Interviewer: The target is a four helix bundle protein from Bacteroidota, with the sequence: MTASCFEELEIWKRSREIVKNIYLDFSEIKDFEFRNQIYSTGYSIMNNISEGFGRESKKEFIRFLDFSKGSSWEDKNMYYIAEVVGYIDSEIAKKRREACEFEKNSIAKLMGYLKPTNK

The starting minibinder is: MTPKEAREKAEKLNVPQLLDFYDELRMAGAPKRLAEIAYLAIEEKAANLPESTKKKIYDRAFEIDDEAEEKARRAQ

Backbone model:
């Protein structure tokens, strides 16, 4: 990986878009517990990418990417919850879940690239 | 367990206890958000410890990560 800063990472750029969409989708809802939880989930995706990139070891980077990957998966699930309870249109929720899954898969791919071959 | 509950628990634990909590979460396959909370608490509470002590803490956390990753690989 030859990125010179975390802003160059595609996974970071996508995490920023994910966070922006979370705010777009839920800023006006009255279920503050749900909103705070999904906001926190979005922050976790984005912050762990930048935090991991700043670490001196690839193993630390992988650990933080794993946290980010987990939050991407959680975010996908929360868009199911939002759809079930009627906070978001089904077609929008589907698009958001697809973005979450794409992000999760992209993070996993970077993690695989960073890991040594199996011993 | 919720993220709020995990943060409240982590606040009351010392570094060895947090490493045990992290270990439990990783080995159980708990949501990564909970493992993240435990790990960040470890770093926060270890921030002012001597570097040799931090190295031992980091080494232990890497062992936990490796074992959890190996367990997940075997389950595939």
């Amino acid at each position: 990986m030859t990125a010179s800063c975390f802003e160059e990472l595609e996974i970071w750029k996508r995490s920023r878009e994910i966070v922006k969409n979370i705010y777009l989708d839920f800023s006006e809802i009255k279920d503050f517990e749900f909103r705070n939880q999904i906001y926190s989930t979005g922050y976790s995706i984005m912050n762990n990418i930048s935090e991991g990139f700043g670490r001196e070891s690839k193993k630390e980077f992988i650990r933080f990417l794993d946290f980010s990957k987990g939050s991407s998966w959680e975010d996908k699930n929360m868009y199911y919850i939002a759809e079930v309870v009627g906070y978001i249109d089904s077609e929008i929720a589907k698009k958001r879940r697809e973005a979450c899954e794409f992000e999760k898969n992209s993070i996993a791919k970077l993690m695989g690239y960073l890991k040594p071959t199996n011993k | 367990m919720t993220p709020k509950e995990a943060r409240e628990k982590a606040e009351k634990l010392n570094v060895p206890q947090l490493l045990d909590f992290y270990d439990e979460l990783r080995m159980a396959g708990a949501p990564k958000r909970l493992a993240e909370i435990a790990y960040l608490a470890i770093e926060e509470k270890a921030a002012n410890l001597p570097e040799s002590t931090k190295k031992k803490i980091y080494d232990r956390a890497f062992e936990i990560d490796d074992e959890a990753e190996e367990k997940a690989r075997r389950a595939q």

Every structure and binding effect discussed here is computed rather than measured.

What does L40K do to binding strength?

Designer: Predicted binding strength increases. Leu40, in the binder's third helix, rests against target Phe64. Lysine keeps that contact and adds a hydrogen bond to target Asn48 and a salt bridge to Glu51. A long hydrocarbon stem with a charged tip seems to suit a spot with both aromatic and acidic neighbours. This variant becomes the template, the design that further mutations build on.

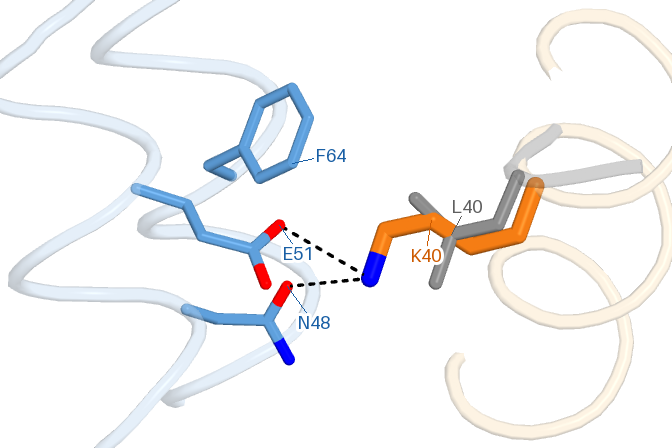
L40K beside target Asn48, Glu51 and Phe64, with the old side chain gray, the new one orange and target residues blue. Dashes in these pictures mark polar contacts in a single prediction; the description keeps to bonds found in a majority of the models.

Interviewer: If the A61Y variant were built, would it beat the template?

Designer: Probably not; it is predicted to fall short. Ala61, in binder helix 4, only grazes target Arg63, and with tyrosine there is no reliable bound structure. The large ring may simply have no room. Alanine stays.

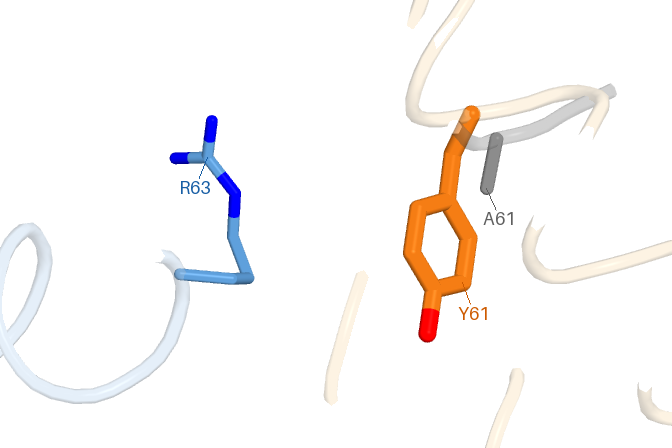
A61Y beside target Arg63.

Interviewer: Is Y39T likely to strengthen binding?

Designer: No, it is predicted to weaken it greatly. Tyr39, in binder helix 3, lies against target Arg63, Phe64 and Phe67 and hydrogen bonds to Glu60 and Arg63. The variant cannot be placed on the target with confidence, but threonine is presumably too short to cover that surface. The template keeps tyrosine.

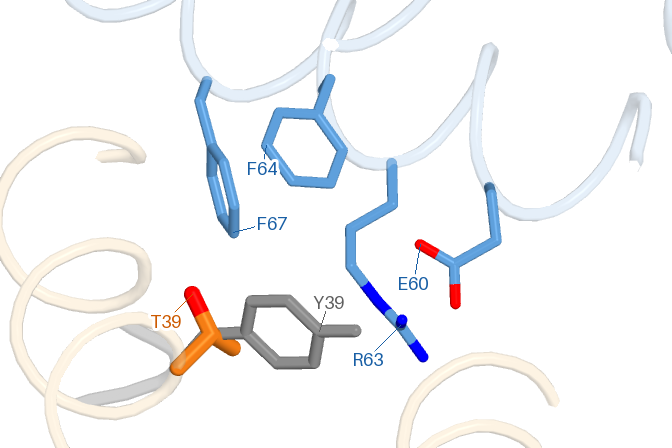
Y39T, laid onto the template's pose, with target Glu60, Arg63, Phe64 and Phe67.

Interviewer: Would the binder bind better or worse after F62D, E69Y and A72R together?

Designer: Better, by prediction. All three sit in binder helix 4. Phe62 lies against target Lys59, Glu60 and Arg63, whereas aspartate keeps the Lys59 contact and forms a salt bridge with Arg63. At binder position 69, tyrosine trades glutamate's salt bridge with target Lys115 for packing against target Ile62 and Asp66. Position 72 makes no lasting contact before or after. An acid plausibly suits the basic patch, though no single mutation can take the credit. All three enter the template.

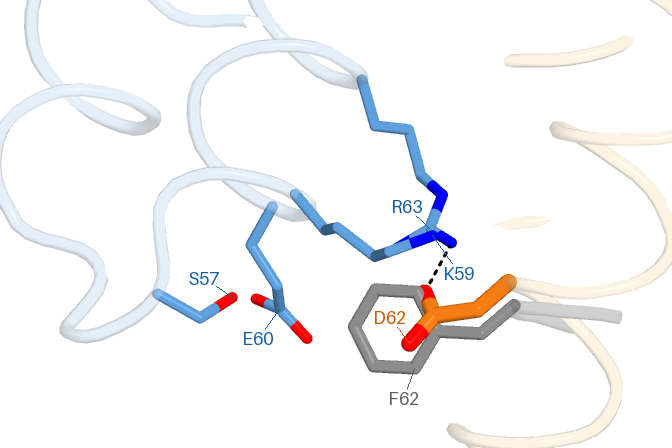
F62D with target Ser57, Lys59, Glu60 and Arg63.

Interviewer: What is the impact of combining R33D, A61V and D66G?

Designer: Predicted binding strength drops sharply, so none is kept. In the template, Arg33 in helix 3 hydrogen bonds to target Ser40 and Thr41 and pairs with Glu74. In helix 4, binder Ala61 makes a backbone hydrogen bond to target Arg63, and binder Asp66 pairs with target Lys59. The variant yields no trustworthy complex. An acid near target Glu74, crowding by valine, or a glycine that removes a salt bridge and loosens the helix could each contribute.

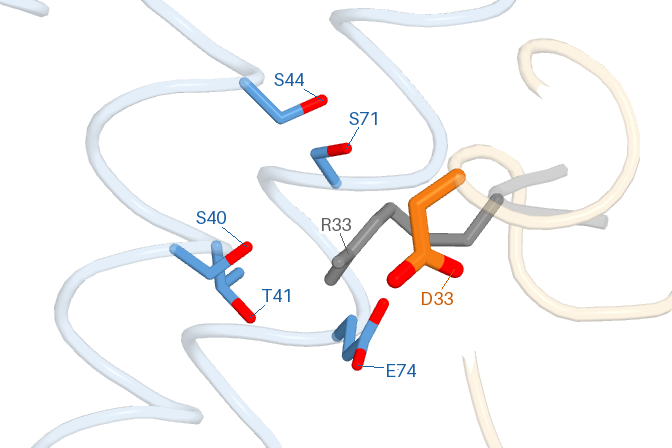
R33D with target Ser40, Thr41 and Glu74.

Interviewer: Suppose A35K were made. Would it outdo the template?

Designer: Probably not; it is expected to fall far short. Ala35, in binder helix 3, just brushes target Phe67, and the lysine variant has no dependable binding pose. My inference is that a long, charged side chain does not fit so near that ring. Alanine remains.

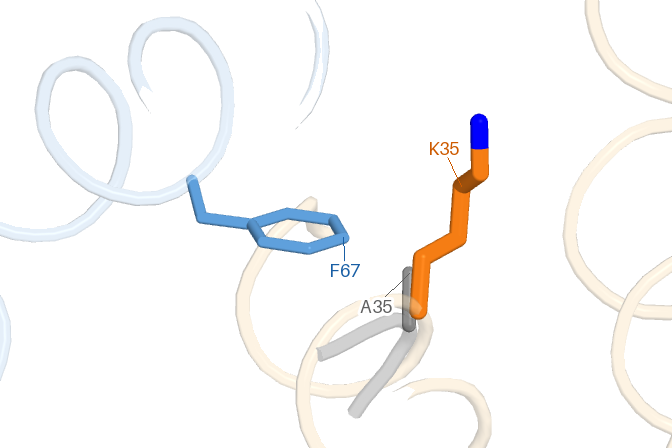
A35K beside target Phe67.

Interviewer: Are Y39W, D65Y and Y69K together likely to strengthen binding?

Designer: No, modelled binding is much weaker. Binder Trp39 still touches target Arg63 and Phe67, but lacks tyrosine's hydrogen bonds and Phe64 contact. In helix 4, binder Tyr65 rests on target Asp66, giving up aspartate's salt bridge with Arg63. Binder Lys69 loses tyrosine's packing and puts a positive charge near target Lys115. Several polar interactions worsen at once, so the blame cannot be divided. The template is unchanged.

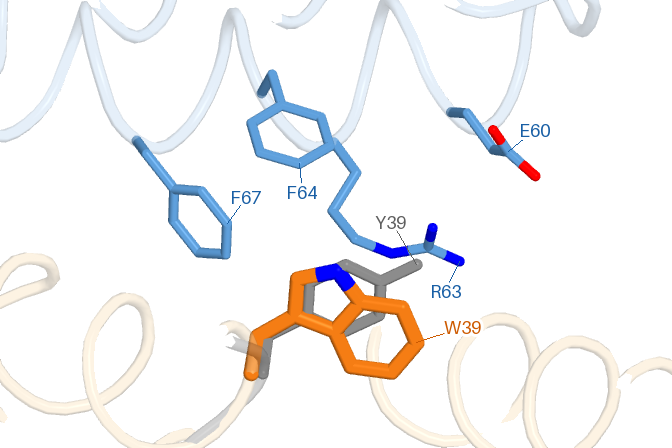
Y39W with target Glu60, Arg63, Phe64 and Phe67.

Interviewer: Is binding better or worse after D65Q alone?

Designer: Far worse, according to the prediction. Glutamine still touches target Arg63 and hydrogen bonds to it, but aspartate's salt bridge is gone, as is the backbone hydrogen bond from binder Ala61. This suggests that the negative charge itself matters and a neutral partner is no substitute. Binder Asp65 stays.

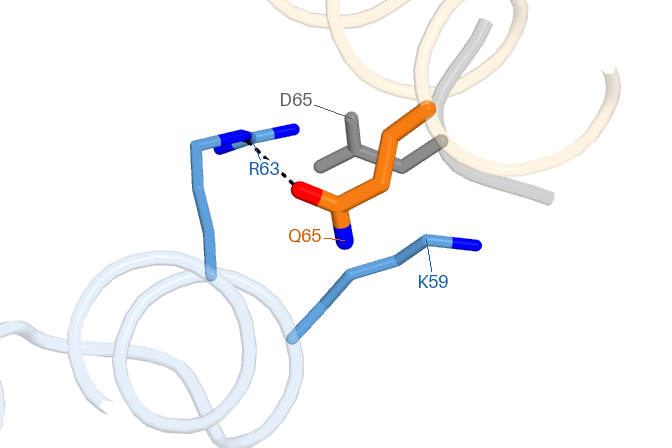
D65Q with target Lys59 and Arg63.

Interviewer: How does E36N affect binding strength?

Designer: Computed binding strength decreases. Glu36, in binder helix 3, hydrogen bonds to target Ser44 and Asn48 while leaning on Phe67. Asparagine keeps the last two but loses Ser44, perhaps because it is shorter. Binder Glu43 also ends up near the like charge of target Glu51. The template retains Glu36.

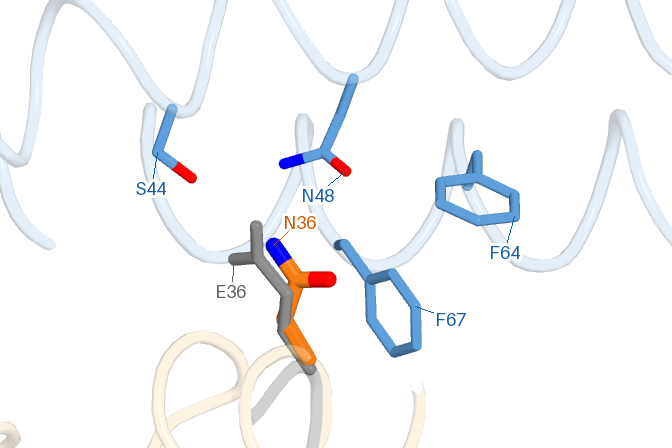
E36N with target Ser44, Asn48, Phe64 and Phe67.

Interviewer: Would a K32M variant beat the template at binding?

Designer: Most likely, yes, going by the prediction. Lys32, in binder helix 3, touches target Asp66 and Gly70 and forms a salt bridge with that aspartate, but it also sits near target Lys69. Methionine keeps the packing and extends it to target Phe67, while binder Arg72 picks up a salt bridge to target Asp66. Added nonpolar contact and less repulsion probably explain the gain, even though binder Tyr39 loses its hydrogen bond to target Glu60. Met32 joins the template.

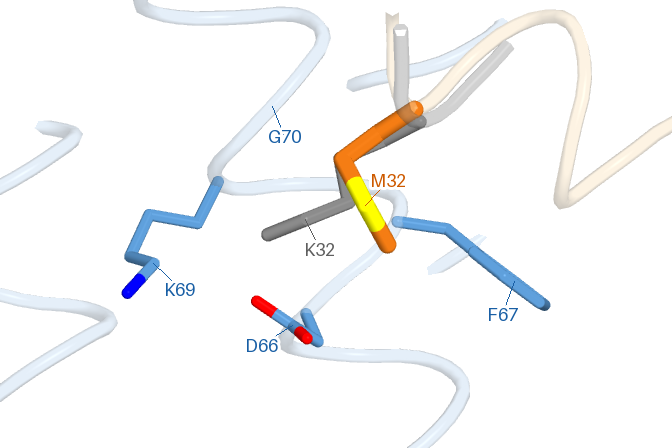
K32M with target Asp66, Phe67, Lys69 and Gly70.

Interviewer: Is D65P likely to tighten binding?

Designer: No, it is expected to weaken it severely. Binder Asp65 lies against target Arg63 and pairs with its charge, whereas proline only skims target Asp66. The salt bridges from binder Asp66 and Arg72 vanish too. Proline lacks the backbone hydrogen that a helix relies on, so it may distort helix 4 as well as removing the charge. It is not kept.

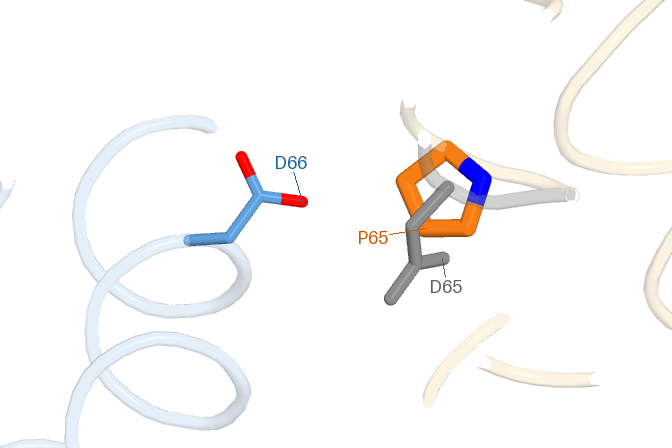
D65P near target Asp66, with the earlier binder laid onto the new pose.

Interviewer: Would the binder do better or worse with R33V?

Designer: Neither; predicted binding is similar. In the current template, Arg33 touches target Ser40 and hydrogen bonds to it, while valine makes only glancing contact with target Glu74. The arginine's contacts therefore look dispensable, but with no gain, the template stays as it is.

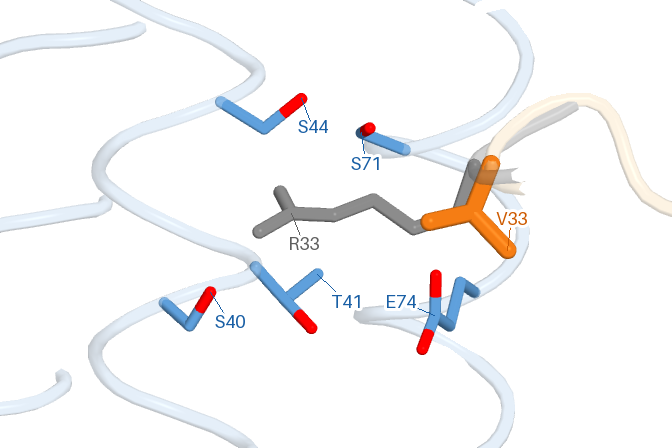
R33V with target Ser40, Thr41 and Glu74.

Interviewer: What effect does R72K have?

Designer: Predicted binding strength is essentially unaffected. Lysine loses arginine's salt bridge to target Asp66 and remains near target Lys69. Binder Tyr69 gains a hydrogen bond to that same aspartate, which may compensate, or the bridge may contribute little. Arg72 stays.

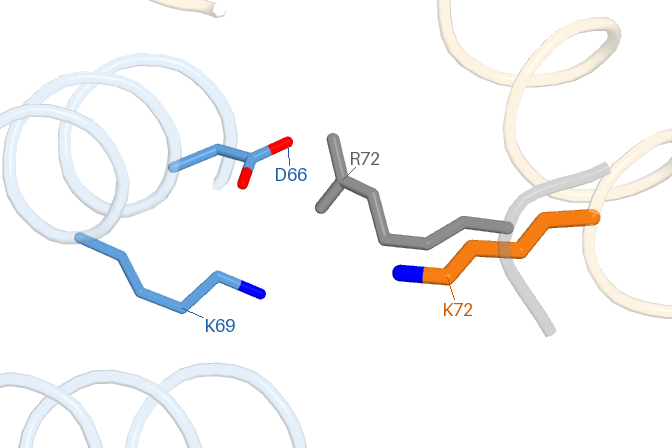
R72K with target Asp66 and Lys69.

Interviewer: Assuming M32H were built, would it bind better than the template?

Designer: Probably not; it is predicted to trail far behind. Histidine gives up methionine's contacts with target Asp66 and Phe67, and instead touches and hydrogen bonds to Gly70, Ser71 and Glu74. A rigid, polar ring may fit less well than a flexible, nonpolar chain, but the contacts do not fully explain so large a loss. Met32 is retained.

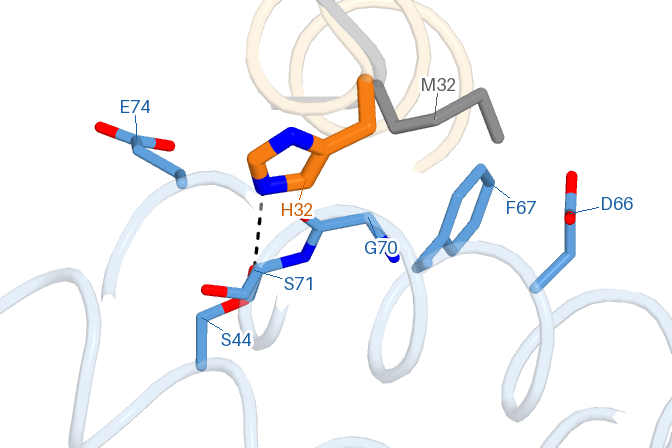
M32H with target Asp66, Phe67, Gly70, Ser71 and Glu74.

Interviewer: Is the combination of E36K, K40N and R72Y likely to strengthen binding?

Designer: No, computed binding is far weaker. Binder Lys36 keeps target Asn48 and Phe67 and gains Glu51 and Phe64, but loses Ser44. Binder Asn40 holds neither of lysine's contacts with Glu51 and Phe64, and Tyr72 loses the bridge to target Asp66 without finding a steady partner. Moving the lysine by one helical turn apparently does not replace the original arrangement, though the three effects cannot be separated. None carries forward.

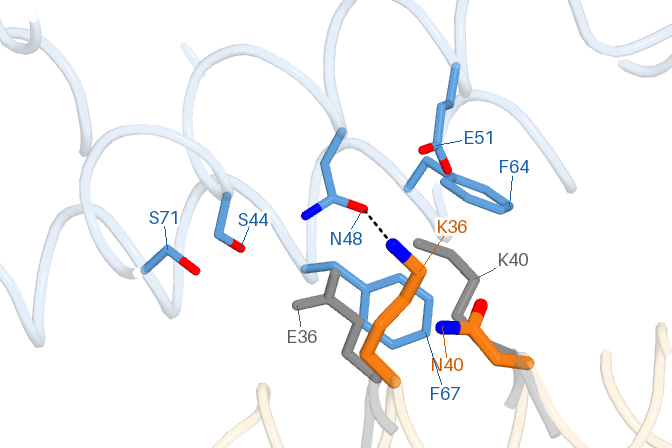
E36K and K40N with target Ser44, Asn48, Glu51, Phe64 and Phe67.

Interviewer: Would binding be better or worse after M32H, E36M and Y69E?

Designer: Much worse, in the prediction. Binder His32 hydrogen bonds to target Asp66 but loses Phe67. Binder Met36 keeps Phe67 but drops the hydrogen bonds to Ser44 and Asn48. Binder Glu69 exchanges packing against target Ile62 and Lys115 for a salt bridge with that lysine. Since M32H alone is very costly, this says little about the other two mutations. The template stands.

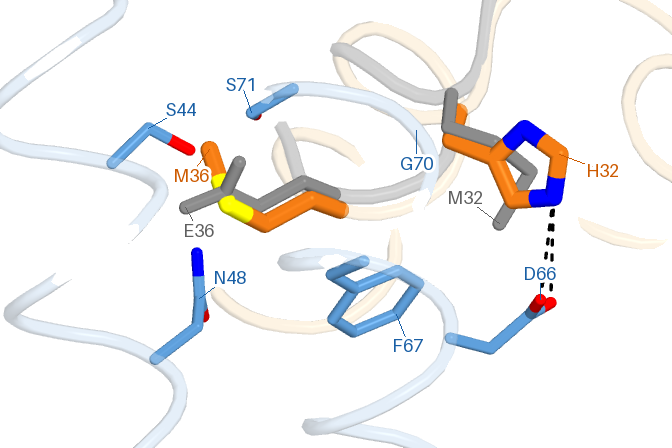
M32H and E36M with target Ser44, Asn48, Asp66, Phe67 and Gly70.

Interviewer: Which design comes out best overall?

Designer: The one carrying K32M, L40K, F62D, E69Y and A72R. It is predicted to bind far better than the starting design, and its interface is modelled with confidence. Its sequence is: MTPKEAREKAEKLNVPQLLDFYDELRMAGAPMRLAEIAYKAIEEKAANLPESTKKKIYDRADEIDDEAYEKRRRAQ

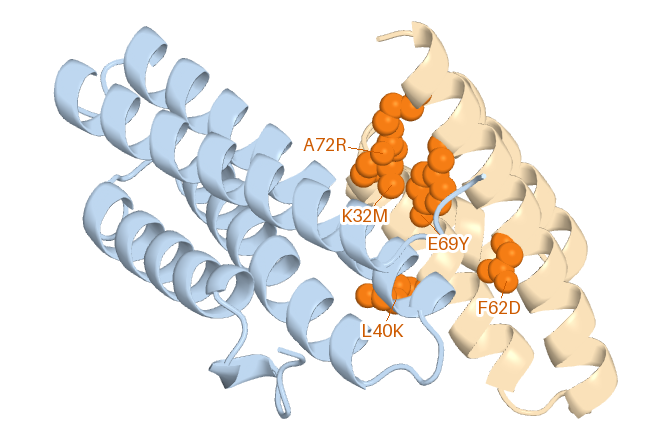
The final complex, with the target pale blue, the binder pale orange and side chains that differ from the start as orange spheres.

Interviewer: What does this target want from a binder?

Designer: The predictions favor covering target Phe64 and Phe67 and matching the polar groups around them. On binder helix 3, that means tyrosine at 39 across both rings and target Arg63, flexible, nonpolar methionine at 32, glutamate at 36 to reach target Ser44 and Asn48, and lysine at 40 to pair with target Glu51.

On helix 4, they favor aspartate at 65 facing target Arg63. Acids at binder positions 62 and 66 and tyrosine at 69 belong to the best design too, though the evidence for them comes only from combined mutations. Binder position 33 tolerates valine, and 72 tolerates lysine.

They argue against large side chains in place of binder Ala35 and Ala61, histidine at 32, a shorter side chain at 36 or 39, and removing the charge at 65, even when a hydrogen bond survives.